Antibody Fv variants against a DUF1843 domain-containing protein

The target is a DUF1843 domain-containing protein: MENESTLEHETTLEHALDVAKANHKQAQKLLEQAIAANASGDVTDQRVEQLRGLLTVATEDLQRVMREQ

The starting Fv, numbered sequentially along each chain: VH: QVQLQQSGPRLVRPSQTLSLTCAISGDSVSSSEIYWSWIRQSPSRGLEWLGRTYKSSRWKNDYAVSVKSRITVNPDTSRNQFTLQLNSVTPEDTALYYCARESAESSGDLLNYFDYWGQGTLVTVSS VL: QSALTQPASVSGSPGQSITISCTGTSSDVLFLNLVNWYQQHPDKAPKVLLYELSKRPSGVSSRFSGSKSGNTASLTISGLQAEDQADYHCSSETDNDNWVFGGGTKLTVL

Predicted complex (target, then binder):
Amino acid sequence: MENESTLEHETTLEHALDVAKANHKQAQKLLEQAIAANASGDVTDQRVEQLRGLLTVATEDLQRVMREQ
Amino acid sequence: QVQLQQSGPRLVRPSQTLSLTCAISGDSVSSSEIYWSWIRQSPSRGLEWLGRTYKSSRWKNDYAVSVKSRITVNPDTSRNQFTLQLNSVTPEDTALYYCARESAESSGDLLNYFDYWGQGTLVTVSS
Amino acid sequence: QSALTQPASVSGSPGQSITISCTGTSSDVLFLNLVNWYQQHPDKAPKVLLYELSKRPSGVSSRFSGSKSGNTASLTISGLQAEDQADYHCSSETDNDNWVFGGGTKLTVL
């Protein structure tokens, strides 16, 4: 059986991956909704660009966490 | 410098409508990329965002799910102010109410924050 | 309950470093670069301390820093001073274009 420190490290990595996947999925959803709302004038151009930037950050975070697995 | 000055009654009876006004100086309520929010604070709930109004191509509102059925936030461009109306209040609506401006620090930033706040209005809902 | 959980209180001595946590309780809360921190002194409105997790507005001391691990954001105050005694609130945006705040943390400087 792995010692307590090793098990906690592996569990932490699995949690980090779950969080990174969830954040990436959420950022995709928010950007898609904002683009549609922007087309009808309900959401500002700046908001769309903010969400585009957030998706980029979430994507890079997910890629980094996946490499650490 | 941007200043937000609040006004409105401090005592409201249950089932009535809570109404507050936030007067803006140093900015315009219709400024692009600026959002105007109401936030309240109580010992039991802490800070609680209620809703906002802003101008994109048209006037828009976003409301917290918890109050969505009872809240209205309206701009008044002629007086350069915005208002909160919260209908059907109960004692749970007793709180210190703030208005706040929400903006980005610079055009490249990914997230807004509340950079200017009103002085706060303590509203008690009691029979 | 708040979607963001903070400890009710923390304490520290002048010159020390302290950390205040802010943990998401729902997968619907987006923490990546959406956590802001506010400082509130008694009888005053909150004032932004950090935005986008770790960015400081003009006039905010470099003693304040922010970080994130998983669903937990952290505010670190180094070189603790008496004027740092205040309430601290984290905030984030939800996927419904709403803002949420943590329950707040009272920092006592001993």

All structures and outcomes here are computed rather than measured, so read every binding effect as a prediction.

Round 1. Is binding weaker or stronger with heavy-chain E33D? Prediction: stronger. In CDR-H1, Glu33 hydrogen-bonds to target Thr44 and rests against both Thr44 and Gln46. Aspartate keeps the negative charge on a shorter side chain and retains only the Gln46 contact. The shorter acid may fit more comfortably, but the contacts alone do not explain the gain. This variant becomes the parent, the design on which the next substitutions are made.

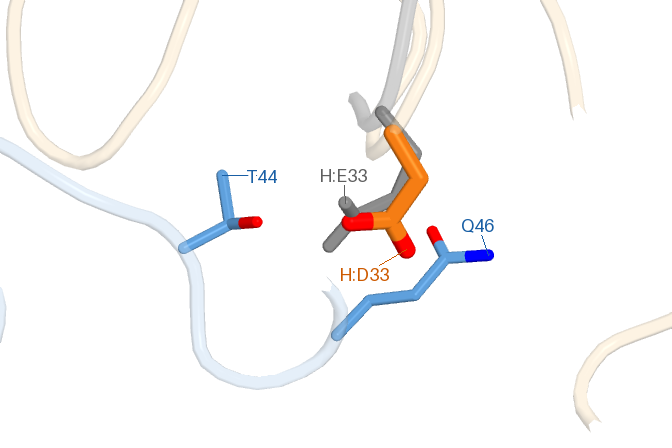
Heavy-chain E33D beside target Thr44 and Gln46, with the old side chain gray, the new one orange and the target residues blue. Dashes in these pictures mark polar contacts in a single prediction; only those that persist from model to model count as bonds in the text.

Round 2. Compared with the parent, does light-chain F31K improve binding? Prediction: no, binding is on a par. Phe31 in CDR-L1 lies against target Leu30 and Leu54. Lysine gives up those hydrophobic contacts and brings a positive charge near target Arg47, while light-chain Asp95 gains contact with target Leu30. The chemistry looks unfavorable, and the contacts leave it unclear why it is tolerated. The parent stays.

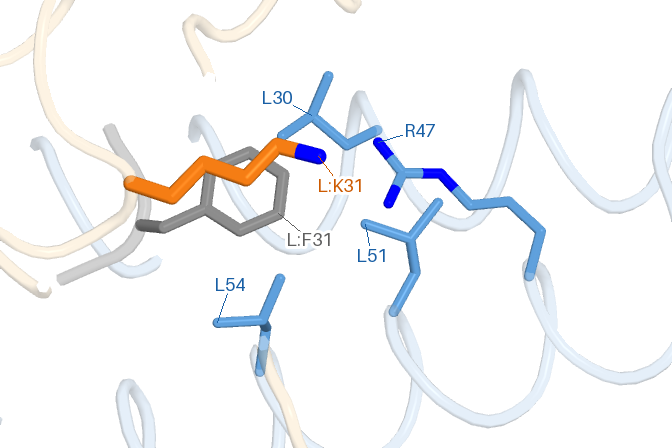
Light-chain F31K with target Leu30, Arg47, Leu51 and Leu54.

Round 3. Does heavy-chain Y35F enhance affinity over the parent? Prediction: no, affinity is diminished. Tyr35 in CDR-H1 only grazes target Thr44 and Arg47, and phenylalanine makes no lasting contact with the target. Since the two side chains differ by a single hydroxyl, that polar group probably matters beside these polar target residues. Tyr35 is kept.

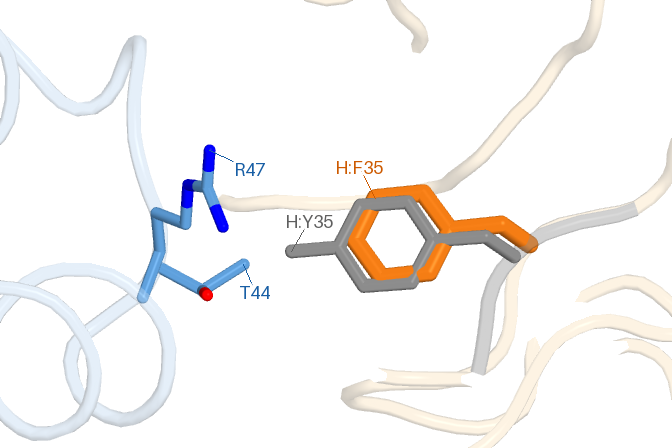
Heavy-chain Y35F with target Thr44 and Arg47.

Round 4. Is heavy-chain S56E positive, negative or null for affinity? Prediction: strongly negative, most likely. Ser56 in CDR-H2 hydrogen-bonds to the backbone of Gly41, in a target loop. With glutamate, the complex cannot be modeled reliably, so there are no new contacts to read. A longer, acidic side chain might crowd the loop and repel target Asp42. The substitution is dropped.

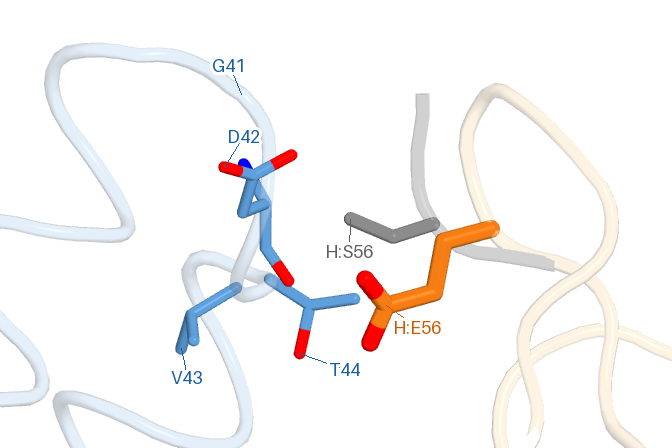
The site of heavy-chain S56E with target Gly41, Asp42, Val43 and Thr44.

Round 5. Does heavy-chain S56N + light-chain D95M make a weaker or stronger partner for the target? Prediction: weaker, it appears. Heavy-chain Asn56 keeps serine's hydrogen bond to the target Gly41 backbone, adds one to the Val43 backbone and touches Thr44. In CDR-L3, Met95 loses aspartate's hydrogen bond to target Gln26 and lies along Gln26, Lys29 and Leu30. Either that lost bond or the bulk of asparagine could be responsible, and the pair does not separate them. Neither is carried forward.

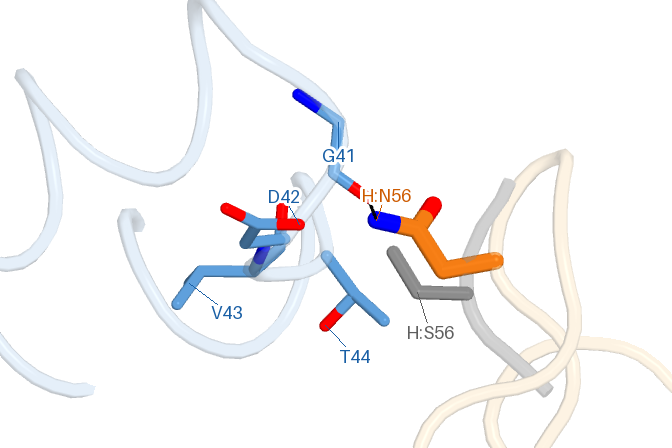
Heavy-chain S56N with target Gly41, Asp42, Val43 and Thr44.

Round 6. Does light-chain S26D help or hurt? Prediction: neither. This CDR-L1 position makes no consistent target contact as serine or as aspartate, which may be why it accepts a charge. Elsewhere, the salt bridge from heavy-chain Lys60 to target Asp42 disappears without an evident cost. The parent is unchanged.

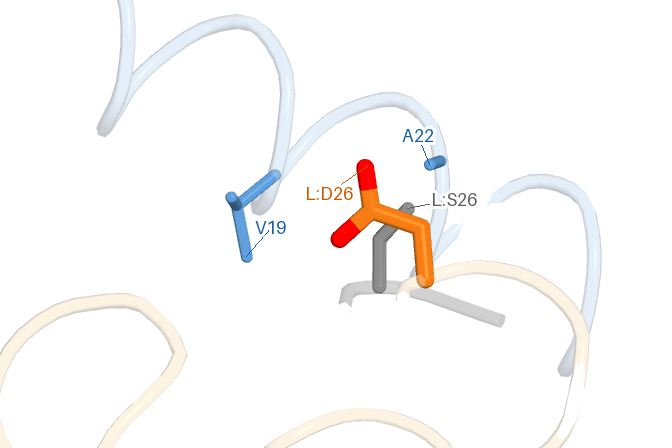
Light-chain S26D with target Val19 and Ala22.

Round 7. Is binding weaker or stronger with heavy-chain S56G + light-chain L30V? Prediction: weaker. Heavy-chain Gly56 loses the hydrogen bond to the target Gly41 backbone and merely brushes Thr44. In CDR-L1, Leu30 sits against target Gln26, whereas the shorter valine only skims Asn23. Light-chain Phe31 picks up contacts with target Gln26 and Ala27. Both substitutions remove side-chain atoms from the interface, so either could loosen the fit. Both are set aside.

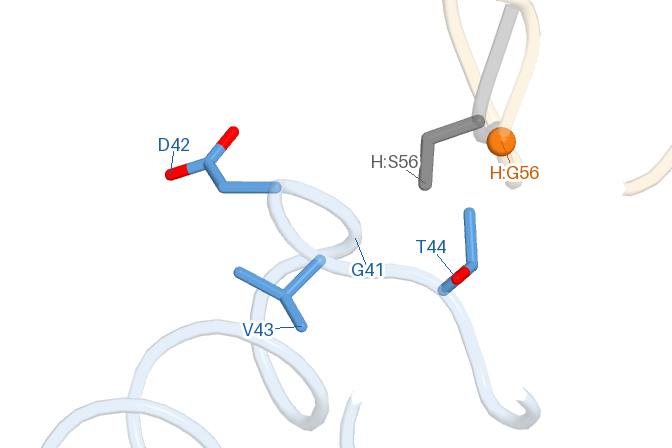
Heavy-chain S56G with target Gly41, Asp42, Val43 and Thr44.

Round 8. Compared with the parent, does light-chain S26T improve binding? Prediction: no, binding is about level. Threonine adds a methyl group but, like serine, does not settle against the target. The salt bridge between heavy-chain Lys60 and target Asp42 is again lost. Together with round 6, this suggests that neither the position nor that bridge contributes much. The parent keeps its serine.

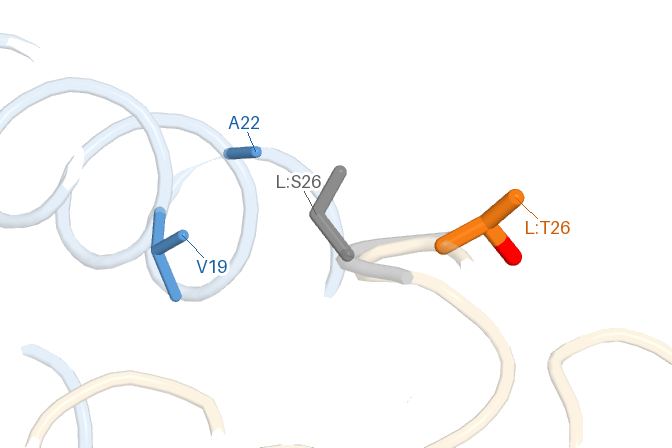
Light-chain S26T with target Val19 and Ala22.

Round 9. Does the light-chain E93W variant show enhanced affinity? Prediction: no, diminished. Glu93 in CDR-L3 forms a salt bridge with target Arg47. Tryptophan replaces it with packing against target Arg47 and Leu51. Light-chain Asn33 also gains contact with target Val57, while light-chain Phe31 leaves target Leu54. A large neutral ring seems a poor exchange for an acid that matches the arginine's charge. Glu93 stays.

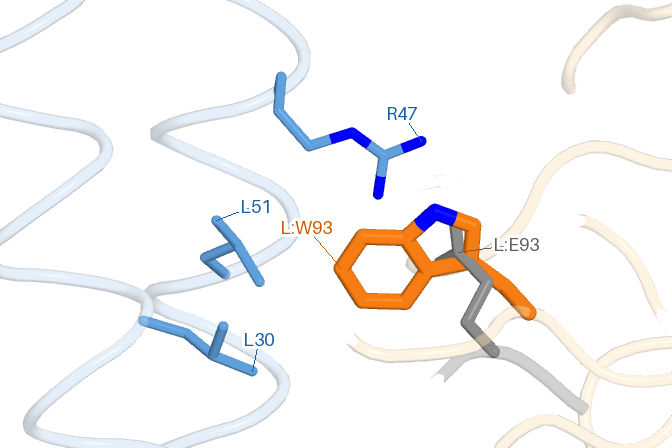
Light-chain E93W with target Leu30, Arg47 and Leu51.

Round 10. How does heavy-chain L110A+N112L rate for affinity: positive, negative or null? Prediction: most likely negative, by a wide margin. In the parent's CDR-H3, Leu110 covers Gly53 and Leu54 on a target helix, and Asn112 hydrogen-bonds to target Gln50. The variant yields no trustworthy binding arrangement. Alanine offers less hydrophobic surface and leucine's side chain cannot hydrogen-bond, so either substitution may contribute. The parent stands.

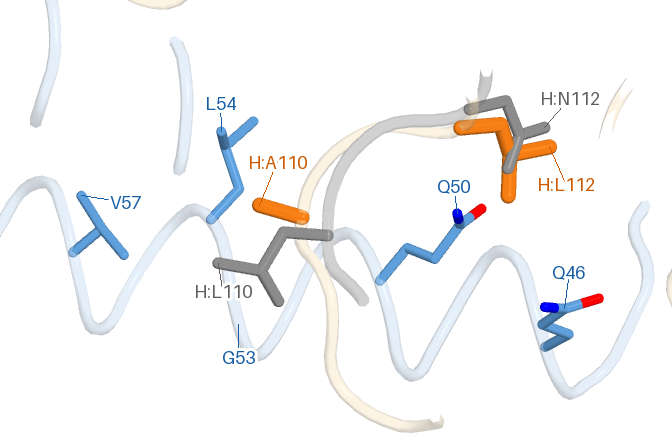
The sites of heavy-chain L110A+N112L with target Gln46, Gln50, Gly53, Leu54 and Val57.

Round 11. Is the variant with heavy-chain S57N + light-chain L30T a weaker or stronger partner? Prediction: apparently weaker. In CDR-H2, Asn57 still touches target Gly41 but lacks the hydrogen bond that Ser57 makes to its backbone. Light-chain Thr30 scarcely reaches target Gln26, where leucine packs, and light-chain Asp95 gains contact with target Leu30. The cost could come from the lost bond, the reduced packing or both. Neither substitution is kept.

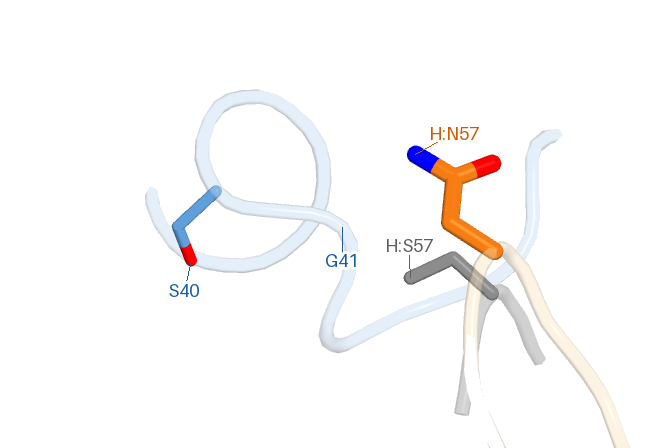
Heavy-chain S57N with target Ser40 and Gly41.

Round 12. Does heavy-chain R58K+L111S help or hurt? Prediction: it helps. In CDR-H2, Lys58 preserves arginine's salt bridge to target Asp42 and adds packing against Gly41 and Asp42. Position 111 in CDR-H3 only grazes target Gln50, before and after. Heavy-chain Tyr35 gains a hydrogen bond to target Thr44, and light-chain Leu30 meets target Asn23 and Ala27. Meanwhile, packing is lost between heavy-chain Leu110 and target Leu54, and between light-chain Asp95 and target Gln26. The interface seems to settle differently, though neither substitution can be credited alone. This variant becomes the parent.

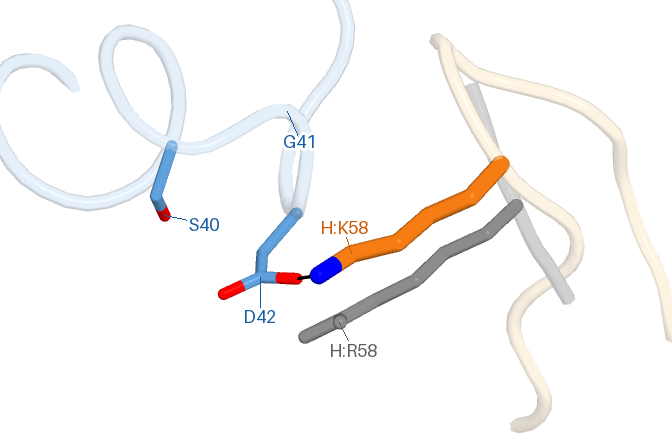
Heavy-chain R58K with target Ser40, Gly41 and Asp42.

Round 13. Is binding weaker or stronger with heavy-chain S56A? Prediction: stronger. Ser56 hydrogen-bonds to the target Gly41 backbone and touches Thr44, whereas alanine nestles against Asp42, Val43 and Thr44. Its neighbors gain contacts too: heavy-chain Tyr54 hydrogen-bonds to the target Asp42 backbone, and heavy-chain Ser57 meets target Gly41 through packing and a backbone-to-backbone hydrogen bond. A methyl group may be just enough to fill a space that glycine leaves empty and larger residues crowd, although glycine and asparagine appear only alongside other substitutions. Ala56 joins the parent.

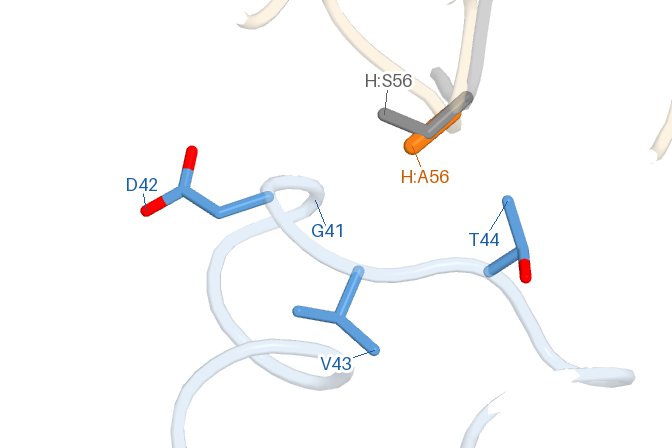
Heavy-chain S56A with target Gly41, Asp42, Val43 and Thr44.

Round 14. Compared with the parent, does heavy-chain L110R improve binding? Prediction: no, binding declines. Leu110 rests on target Gly53. Arginine keeps that contact and extends to target Val57, but heavy-chain Tyr35 loses its hydrogen bond to target Thr44. A charged group probably suits this nonpolar stretch of helix poorly, and the lost bond may add to the cost. Leu110 is retained.

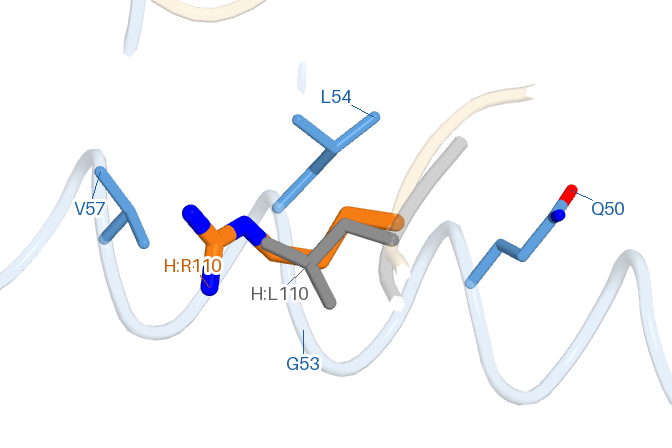
Heavy-chain L110R with target Gln50, Gly53, Leu54 and Val57.

Round 15. Does heavy-chain N112S enhance affinity over the parent? Prediction: no, affinity is greatly diminished. Asn112 hydrogen-bonds to target Gln50, while serine makes only glancing contact with Gln46 and Gln50. Serine is also polar but seems too short to make the bond. This single substitution suggests that losing Asn112 could account for much of the drop in round 10. The parent stays.

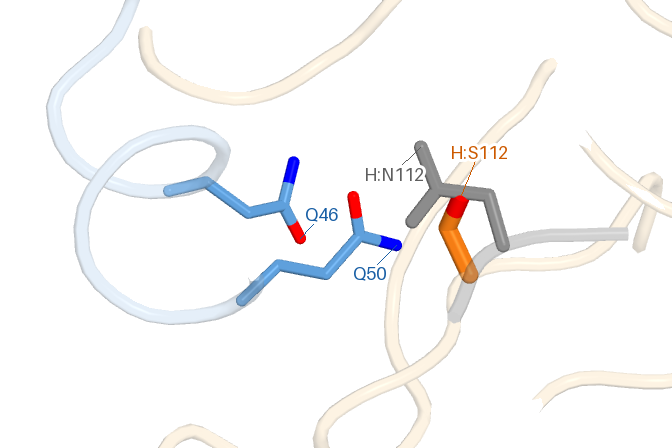
Heavy-chain N112S with target Gln46 and Gln50.

Round 16. Is heavy-chain Y35E+S57G positive, negative or null for affinity? Prediction: sharply negative, most likely. Glu35 loses tyrosine's hydrogen bond to target Thr44 and finds no stable replacement. Gly57 keeps the backbone hydrogen bond with target Gly41 but no longer packs there. Also lost are the bond from heavy-chain Tyr54 to the target Asp42 backbone, the packing of heavy-chain Lys58 against target Gly41, and that of light-chain Leu30 against target Ala27. Round 3 makes the missing tyrosine a plausible cause, but glycine may contribute as well. Neither substitution is kept.

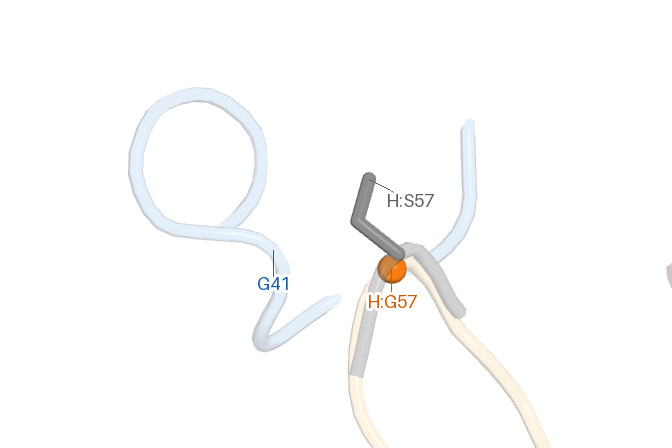
Heavy-chain S57G with target Gly41.

The best design overall is the parent from round 13, carrying heavy-chain E33D+S56A+R58K+L111S and an unchanged light chain. It is predicted to bind far better than the starting Fv, with moderate confidence in the modeled interface.

Its sequence: VH: QVQLQQSGPRLVRPSQTLSLTCAISGDSVSSSDIYWSWIRQSPSRGLEWLGRTYKASKWKNDYAVSVKSRITVNPDTSRNQFTLQLNSVTPEDTALYYCARESAESSGDLSNYFDYWGQGTLVTVSS VL: QSALTQPASVSGSPGQSITISCTGTSSDVLFLNLVNWYQQHPDKAPKVLLYELSKRPSGVSSRFSGSKSGNTASLTISGLQAEDQADYHCSSETDNDNWVFGGGTKLTVL

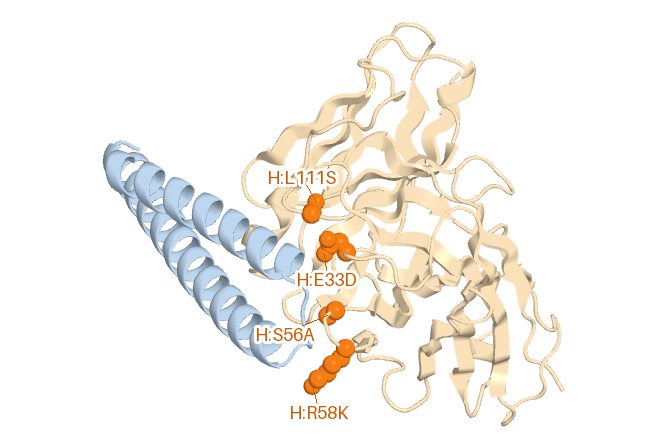
The whole final complex, with the target pale blue, the binder pale orange and the side chains that differ from the start as orange spheres.

Against this target, the predictions favor a close heavy-chain fit to the target loop from Gly41 to Thr44. Heavy-chain position 56 does best with a small, nonpolar alanine, while nearby Tyr54 and Ser57 hydrogen-bond to the loop's backbone. Heavy-chain position 58 supplies a positive charge for target Asp42, with lysine favored as part of a pair with Ser111. In CDR-H1, the preferences are aspartate over glutamate at 33, beside target Gln46, and tyrosine with its hydroxyl at 35, beside target Thr44.

Along the target helices, the predictions favor the amide of heavy-chain Asn112 for target Gln50, hydrophobic heavy-chain Leu110 over target Gly53, and acidic light-chain Glu93 for target Arg47, which also pairs with light-chain Asp97. Light-chain Leu30 and Asp95 near target Gln26 look worth keeping, though the evidence comes only from paired substitutions. Light-chain positions 26 and 31 tolerate the substitutions tried. The models argue against a long acidic side chain at heavy-chain 56, arginine at heavy-chain 110, a bulky ring in place of light-chain Glu93, and removing the hydrogen-bonding groups of heavy-chain Tyr35 or Asn112.